# Designing a nanobody against an addiction module antidote protein

The target is an addiction module antidote protein from Desulfovibrionaceae: MSKELRGAVPFDEGMADMYRKNPEMAAGMLNQCLEDGDAEMLLVTLRQIAKAFGGVSHVAEMAGLSETSLYRTLSRNGNPNLKTLMSISNVIGMRLAFVPKTPSSARP

The starting nanobody, numbered sequentially along its chain: EVQLVESGGGLVQAGESLRLSCAASGSTSPIQLMGWYRQPPGKQREGVAAINSEGSIAYAESVKGRFAISKANAKNTVYLQMNSLRPEDTAVYYCKVVVGRTGYWGQGTQVTVSS

Co-folded model of the target and the binder:
Amino acid sequence: MSKELRGAVPFDEGMADMYRKNPEMAAGMLNQCLEDGDAEMLLVTLRQIAKAFGGVSHVAEMAGLSETSLYRTLSRNGNPNLKTLMSISNVIGMRLAFVPKTPSSARP
Amino acid sequence: EVQLVESGGGLVQAGESLRLSCAASGSTSPIQLMGWYRQPPGKQREGVAAINSEGSIAYAESVKGRFAISKANAKNTVYLQMNSLRPEDTAVYYCKVVVGRTGYWGQGTQVTVSS
Repeated sequence: MSKELRGAVPFDEGMADMYRKNPEMAAGMLNQCLEDGDAEMLLVTLRQIAKAFGGVSHVAEMAGLSETSLYRTLSRNGNPNLKTLMSISNVIGMRLAFVPKTPSSARP
Repeated sequence: EVQLVESGGGLVQAGESLRLSCAASGSTSPIQLMGWYRQPPGKQREGVAAINSEGSIAYAESVKGRFAISKANAKNTVYLQMNSLRPEDTAVYYCKVVVGRTGYWGQGTQVTVSS
């Protein structure tokens, strides 16, 4: 209500704080992107989570990638290769896993 | 196995208000996140507002001060009060819910704001 509240947290920063506090919820966000095949939302979600872990620069350093390379990989049309995605996942405290689909829901 | 039912969209004039609702059913576990995303014509889906189980809220800068997210825990329902609507708010609005490590999207509801 008050206009003096200039501490408005952009959506990305607010989500980053939530992800930091609840890695299960962060995994839920990522898993839905993968289930939908929504690469653009996946990249958005990864950038938000990277902010929770010190930003893209820090995640790049920890993953052994150049900042430029990681920024390009997570850009609008990025397509992280498997090794890059595994490295990012490790930095954010996650690991990739295959989960079988439910047969009745998976069949068009 | 969570099912989401969205409602409240429609066609309105700039400056008017709409209230979206999204009721989640089928969850026996606490919902960790409820929120609203939107997809404007020809653009990618973007976050609008989210509220977690502890009551923390995030808003997109473009809607802050105009939109208010809230929830009714007893009904597993999240609301988005959209005031002072602008043509750029035109989009399909999607409910998002996360339970455990699983996310769910609603079917989407169209909001159209004419000038």

Structures and binding outcomes here are all computed, and none has been measured experimentally.

1. What does L33R/Y104L do to the starting nanobody? It makes a far poorer predicted binder, with no reliable placement on the target. Originally, L33 in CDR1 rests against target M15 and M25, while Y104 in CDR3 makes a backbone hydrogen bond to target Q32. A charge among greasy methionines is a plausible problem, though either swap could be responsible.

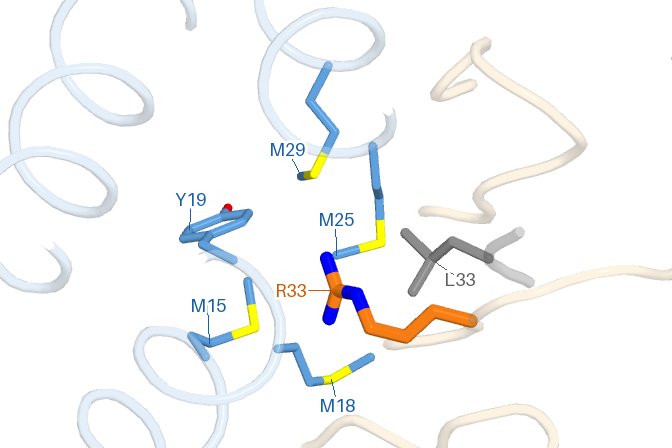
L33R beside target M15, M18, M25 and M29, with the old side chain gray, the new one orange and target residues blue. Each close-up shows one of several predicted models, with close polar atoms joined by dashes; only those that persist from model to model count as bonds in the text.

2. How does I57V/G100A/R101L/G103I fare? The modelled interaction gets much weaker, and again no dependable pose emerges. In the starting design, CDR2's I57 grazes target M18, and CDR3's R101 forms a salt bridge with target E24. Both CDR3 glycines lie near the target helix around G28, so added bulk may crowd it.

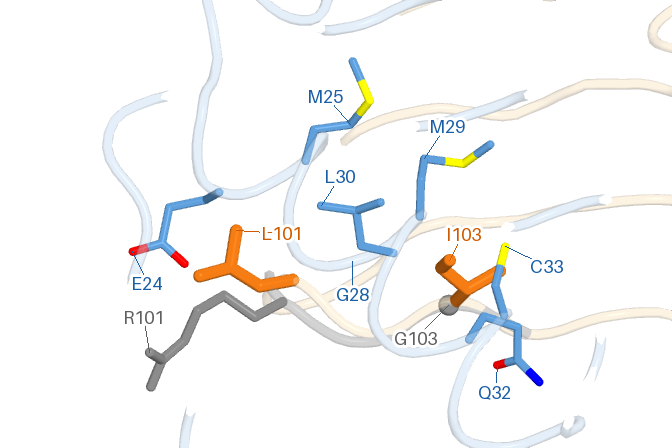
R101L and G103I laid onto the earlier design's pose, near target E24, G28, M29 and Q32.

3. What about G103S alone? This swap is expected to reduce affinity. The serine gains a hydrogen bond to the backbone of target G28, but the binder's R101 loses contact with target A27, and its Y104 loses the bond to target Q32. Even a small side chain here seems to disturb the loop's fit.

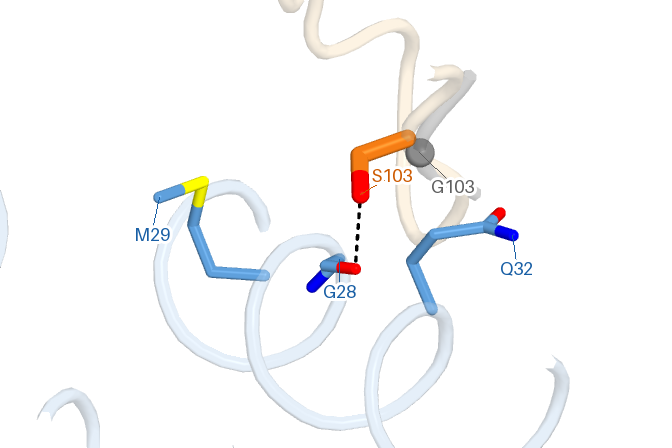
G103S with target G28, M29 and Q32.

4. Where does I57F/V98T/R101Y/Y104R lead? The variant is predicted to bind more weakly. F57 reaches target L5 and G7, but CDR3 gives up ground. V98 touches target M25, G28 and M29, whereas the more polar T98 keeps only M29. Y101 cannot form the salt bridge, R104 only skims target Q32, and the binder's own Q32 loses its hydrogen bond to target N22. Any of these losses could contribute.

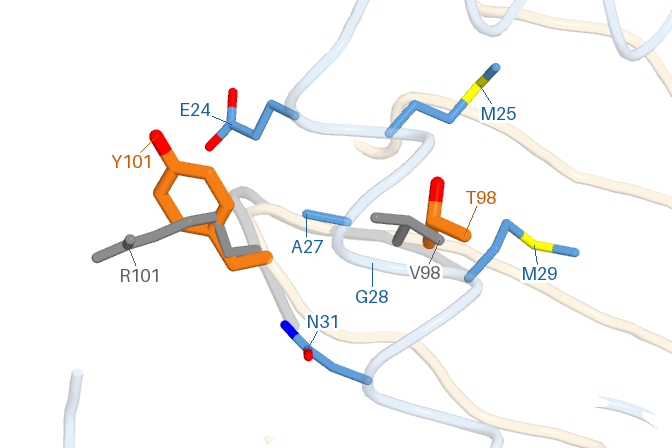
R101Y and V98T among target E24, M25, A27, G28, M29 and N31.

5. What happens with L33I/Y59K/R101I/Y104N? The result is a poorer predicted binder. I33 preserves leucine's contacts. In CDR2, K59 keeps the backbone pairing with target F11, extends it to V9 and touches A8. However, I101 gives up the salt bridge, and N104 loses the backbone bond to target Q32. These CDR3 losses may outweigh the gains.

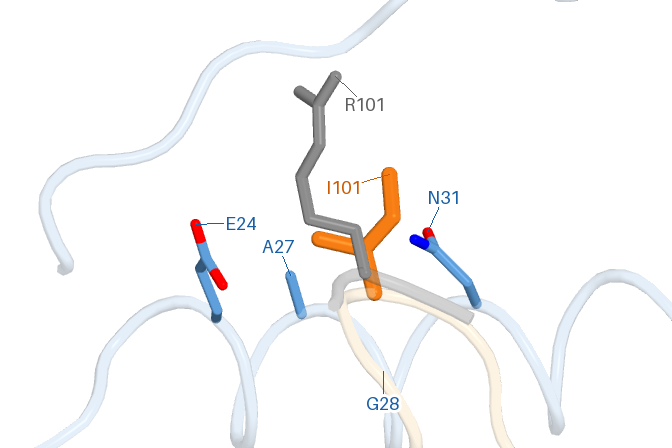
R101I with target E24, A27, G28 and N31.

6. How does the design respond to L33V/G100D? The modelled interaction gets weaker, and the nanobody shifts. The shorter V33 trades target M15 for M18, while D100 loses glycine's light contacts, perhaps repelled by target E24. In the new pose CDR2 gains contacts with target V9, but the binder lets go of target A8, G14 and N22.

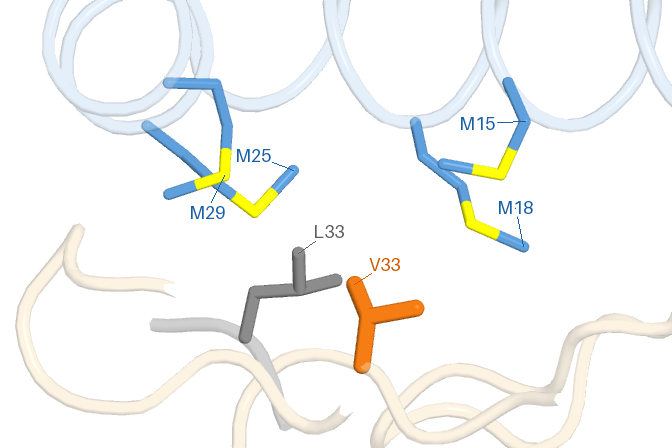
L33V among target M15, M18, M25 and M29.

7. Does S56R make a difference? Predicted affinity is about the same. This CDR2 serine only brushes target M18. Arginine forms a salt bridge with target D17 but also approaches the positively charged K21, so attraction and repulsion may cancel. The swap is not kept.

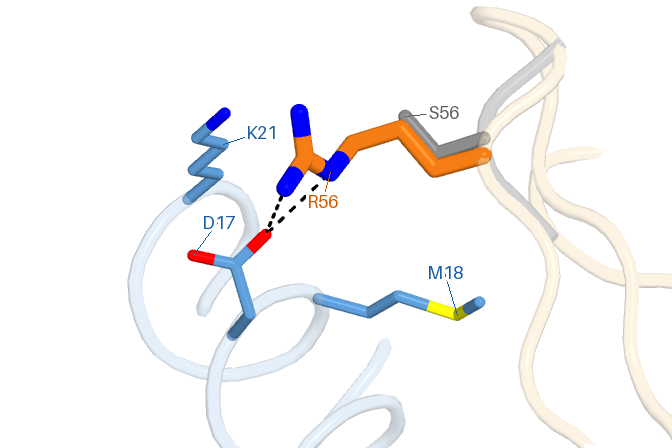
S56R with target D17, M18 and K21.

8. And T102R, in CDR3? Expected binding is essentially unchanged. Threonine grazes target G28, and arginine adds just a glancing contact with target E35, without a salt bridge. The starting nanobody remains the best design so far.

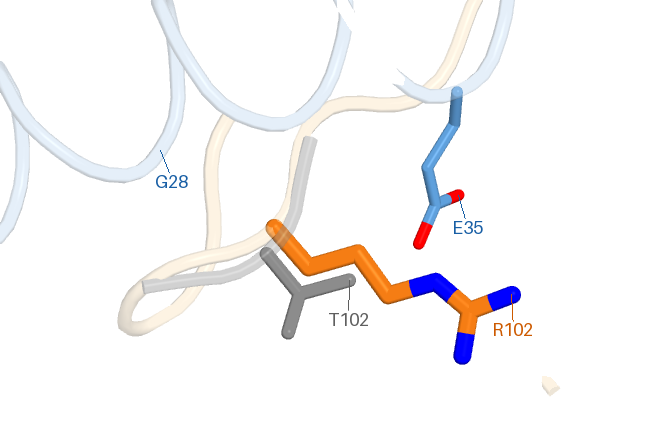
T102R near target G28 and E35.

9. What comes of Q32S in the binder's CDR1? It is expected to enhance affinity, and it is carried forward. Glutamine touches target M25 and hydrogen-bonds to target N22, while serine keeps only the M25 contact. The contacts don't explain the gain, though a smaller side chain may simply fit more easily.

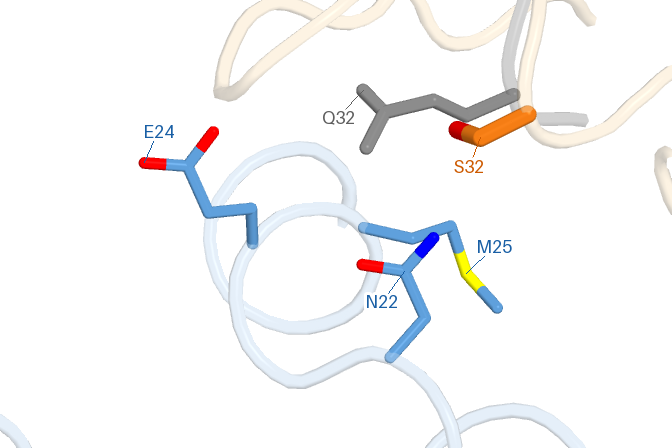
The binder's Q32S beside target N22, E24 and M25.

10. What does K96S do to the best design so far? It is predicted to bind far more weakly, with no trustworthy pose. K96, at the base of CDR3, lies against target M29. Lysine's long hydrocarbon stem can cover a methionine in a way serine cannot, and the swap also removes a positive charge.

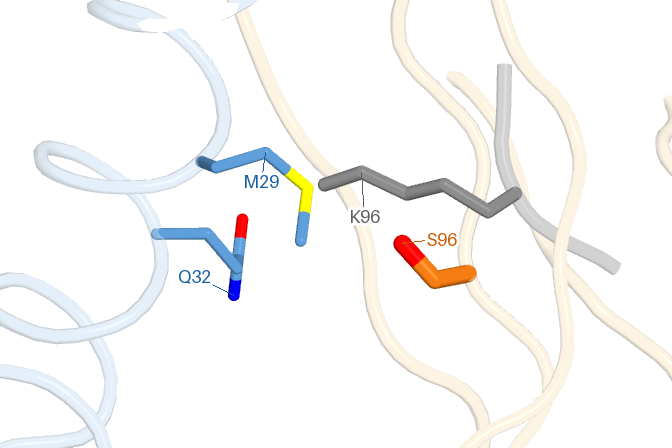
K96S with target M29 and Q32.

11. How about N52Y/A58P/Y59N/G100N? This is a much poorer predicted binder that finds no convincing placement. Three of the swaps fall in CDR2, where N52 meets target M18, A58 sits against target F11 and G14, and Y59 pairs with F11's backbone. Proline could distort that pairing by constraining the strand, but no swap is tested alone.

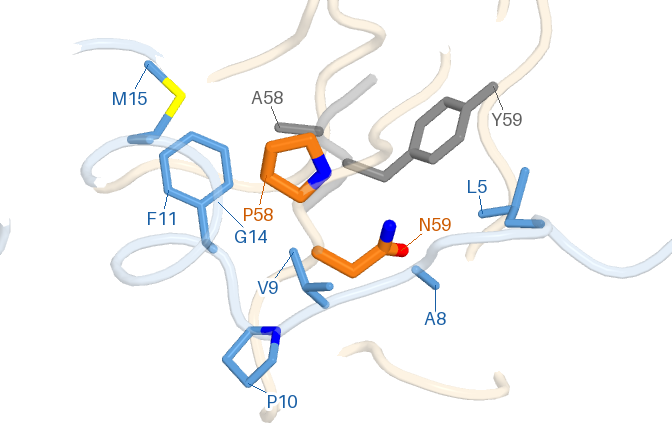
A58P and Y59N beside target A8, V9, P10, F11 and G14.

12. What is the effect of L33F/Y59F? The modelled interaction gets stronger, and both swaps join Q32S in the best design so far. F33 keeps target M15 and M25 and adds M18 and M29, consistent with the way aromatic rings nestle among methionines. F59 touches target A8 and pairs with the backbone of V9 as well as F11. Either swap, or both, could account for the gain.

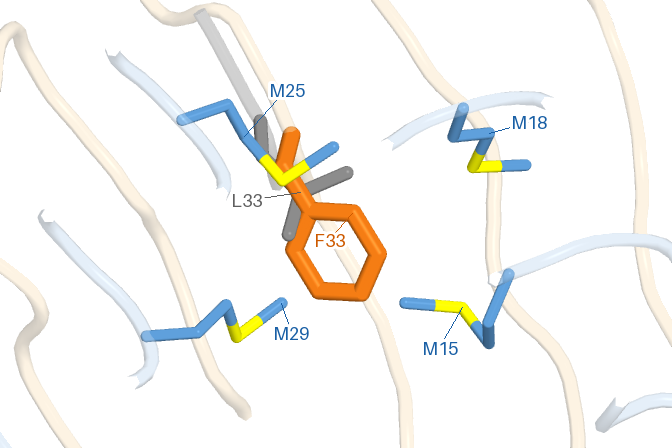
L33F among target M15, M18, M25 and M29.

13. How does K96I play out? It is expected to reduce affinity sharply, leaving the pose unresolved. In the best design so far, K96 contacts target M29 and Q32. Since hydrophobic isoleucine fares as poorly as small, polar serine, the position probably depends on lysine's reach, flexibility or charge.

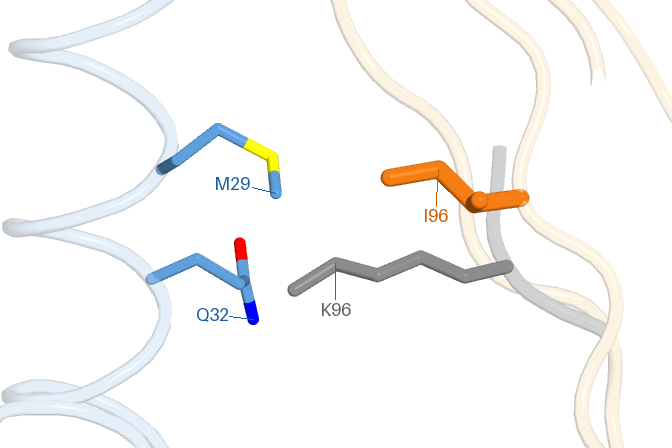
K96I with target M29 and Q32.

14. What follows from S29F/F59Y/R101L/T102R? Predicted binding stays roughly level, and the swaps are set aside. Position 29 in CDR1 makes no lasting contact either way, and position 102 still just skims target G28. Y59 gives up target A8 and V9. L101 loses target A27 and the salt bridge, yet still touches target E24 and keeps its backbone bond to N31. The salt bridge thus appears dispensable in this combination.

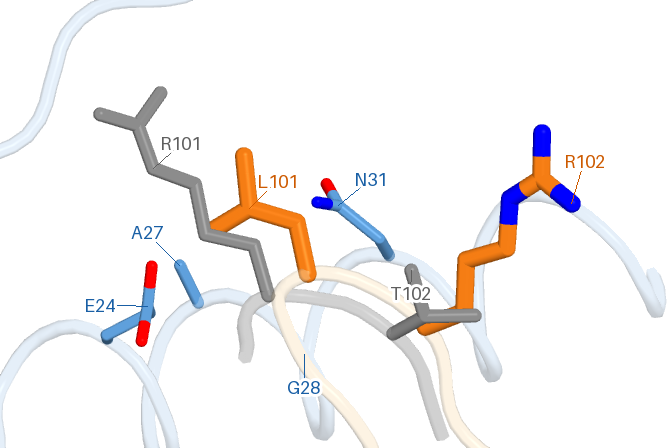
R101L and T102R near target E24, A27, G28 and N31.

15. What does F33L/F59H/V98I/R101L bring? The variant is predicted to bind more tightly and becomes the best design so far. L33 returns to touching just target M15 and M25, H59 retains phenylalanine's contacts, and I98 meets target M25 and M29 as valine does. L101 again loses the salt bridge and target A27. In the framework, W105 gains target M29 while A50 loses target F11. The slightly larger isoleucine may fit the methionines more snugly, but the contacts offer no clear explanation.

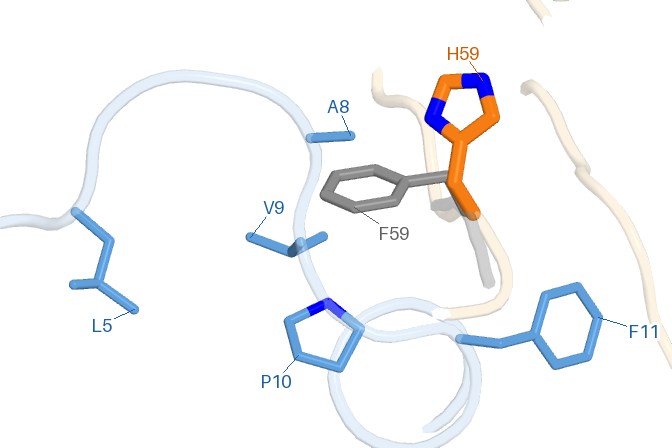
F59H alongside target L5, A8, V9, P10 and F11.

16. How does S32W/N52E/T102Y/G103Q compare? The modelled interaction gets far weaker, and the pose moves. W32 loses serine's light touch on target N22 and M25, while E52 stays against target M18. Y102 now meets target Q32, and Q103 reaches target M29 and hydrogen-bonds to target Q32 and T45. Despite these and other gains, the binder's L33, Y37 and Q44 lose target M25, M41 and E40, respectively. The bulkier CDR3 may be pushing the nanobody out of position.

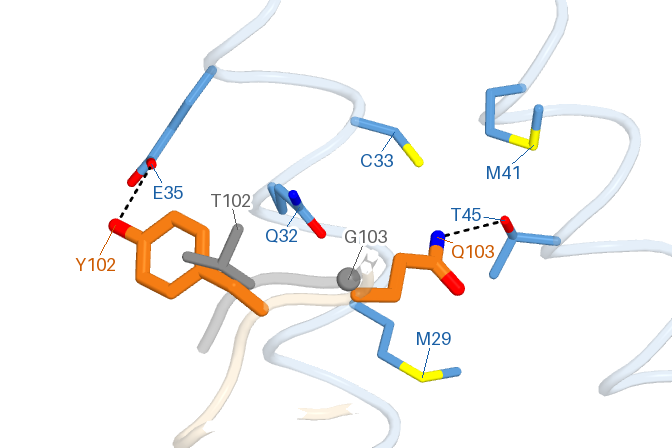
G103Q and T102Y, with the old binder laid onto the new pose, near target M29, Q32, M41 and T45.

The best design overall comes from round 15 and carries Q32S/Y59H/V98I/R101L. It is a far better predicted binder than the start, with a confidently modelled interface.

Its sequence is: EVQLVESGGGLVQAGESLRLSCAASGSTSPISLMGWYRQPPGKQREGVAAINSEGSIAHAESVKGRFAISKANAKNTVYLQMNSLRPEDTAVYYCKVIVGLTGYWGQGTQVTVSS

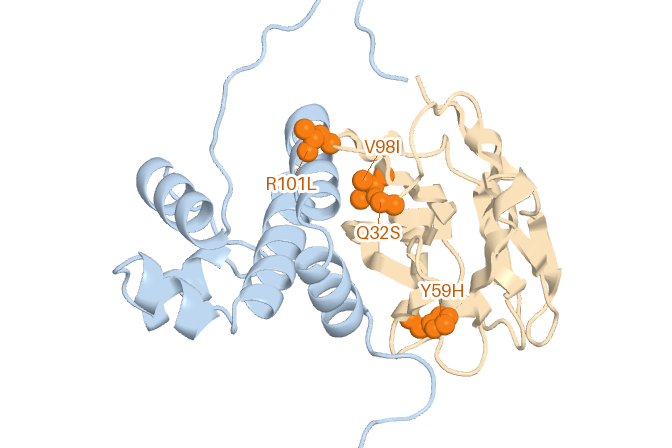
The final complex, with the target pale blue, the binder pale orange and side chains that differ from the start shown as orange spheres.

The predictions favor a binder that covers this target's methionine-rich helices with nonpolar surface. Leucine or phenylalanine at binder position 33 meets target M15 and M25, and isoleucine or valine at 98 meets M25 and M29. The framework helps too, with Y37 against target F11, M29 and M41, and W105 against target M29 and Q32 while hydrogen-bonding to D36. The clearest preference is for the long, charged lysine at binder position 96.

Backbone hydrogen bonds hold the edges. Binder position 59 pairs with target V9 and F11, with histidine or phenylalanine in the higher-ranked designs and a small A58 alongside. Binder position 101 bonds to target N31 and can be leucine, while Y104 bonds to target Q32. At binder position 32, serine is preferred to glutamine.

The predictions argue against serine or isoleucine in place of K96, and against replacing G103. Less certainly, since these swaps only appear in combinations, they disfavor a charge at binder position 33, proline at 58, and replacing G100 or Y104. Added arginines at 56 and 102 bring no predicted benefit, which suggests that close fit matters more here than extra charge at the rim.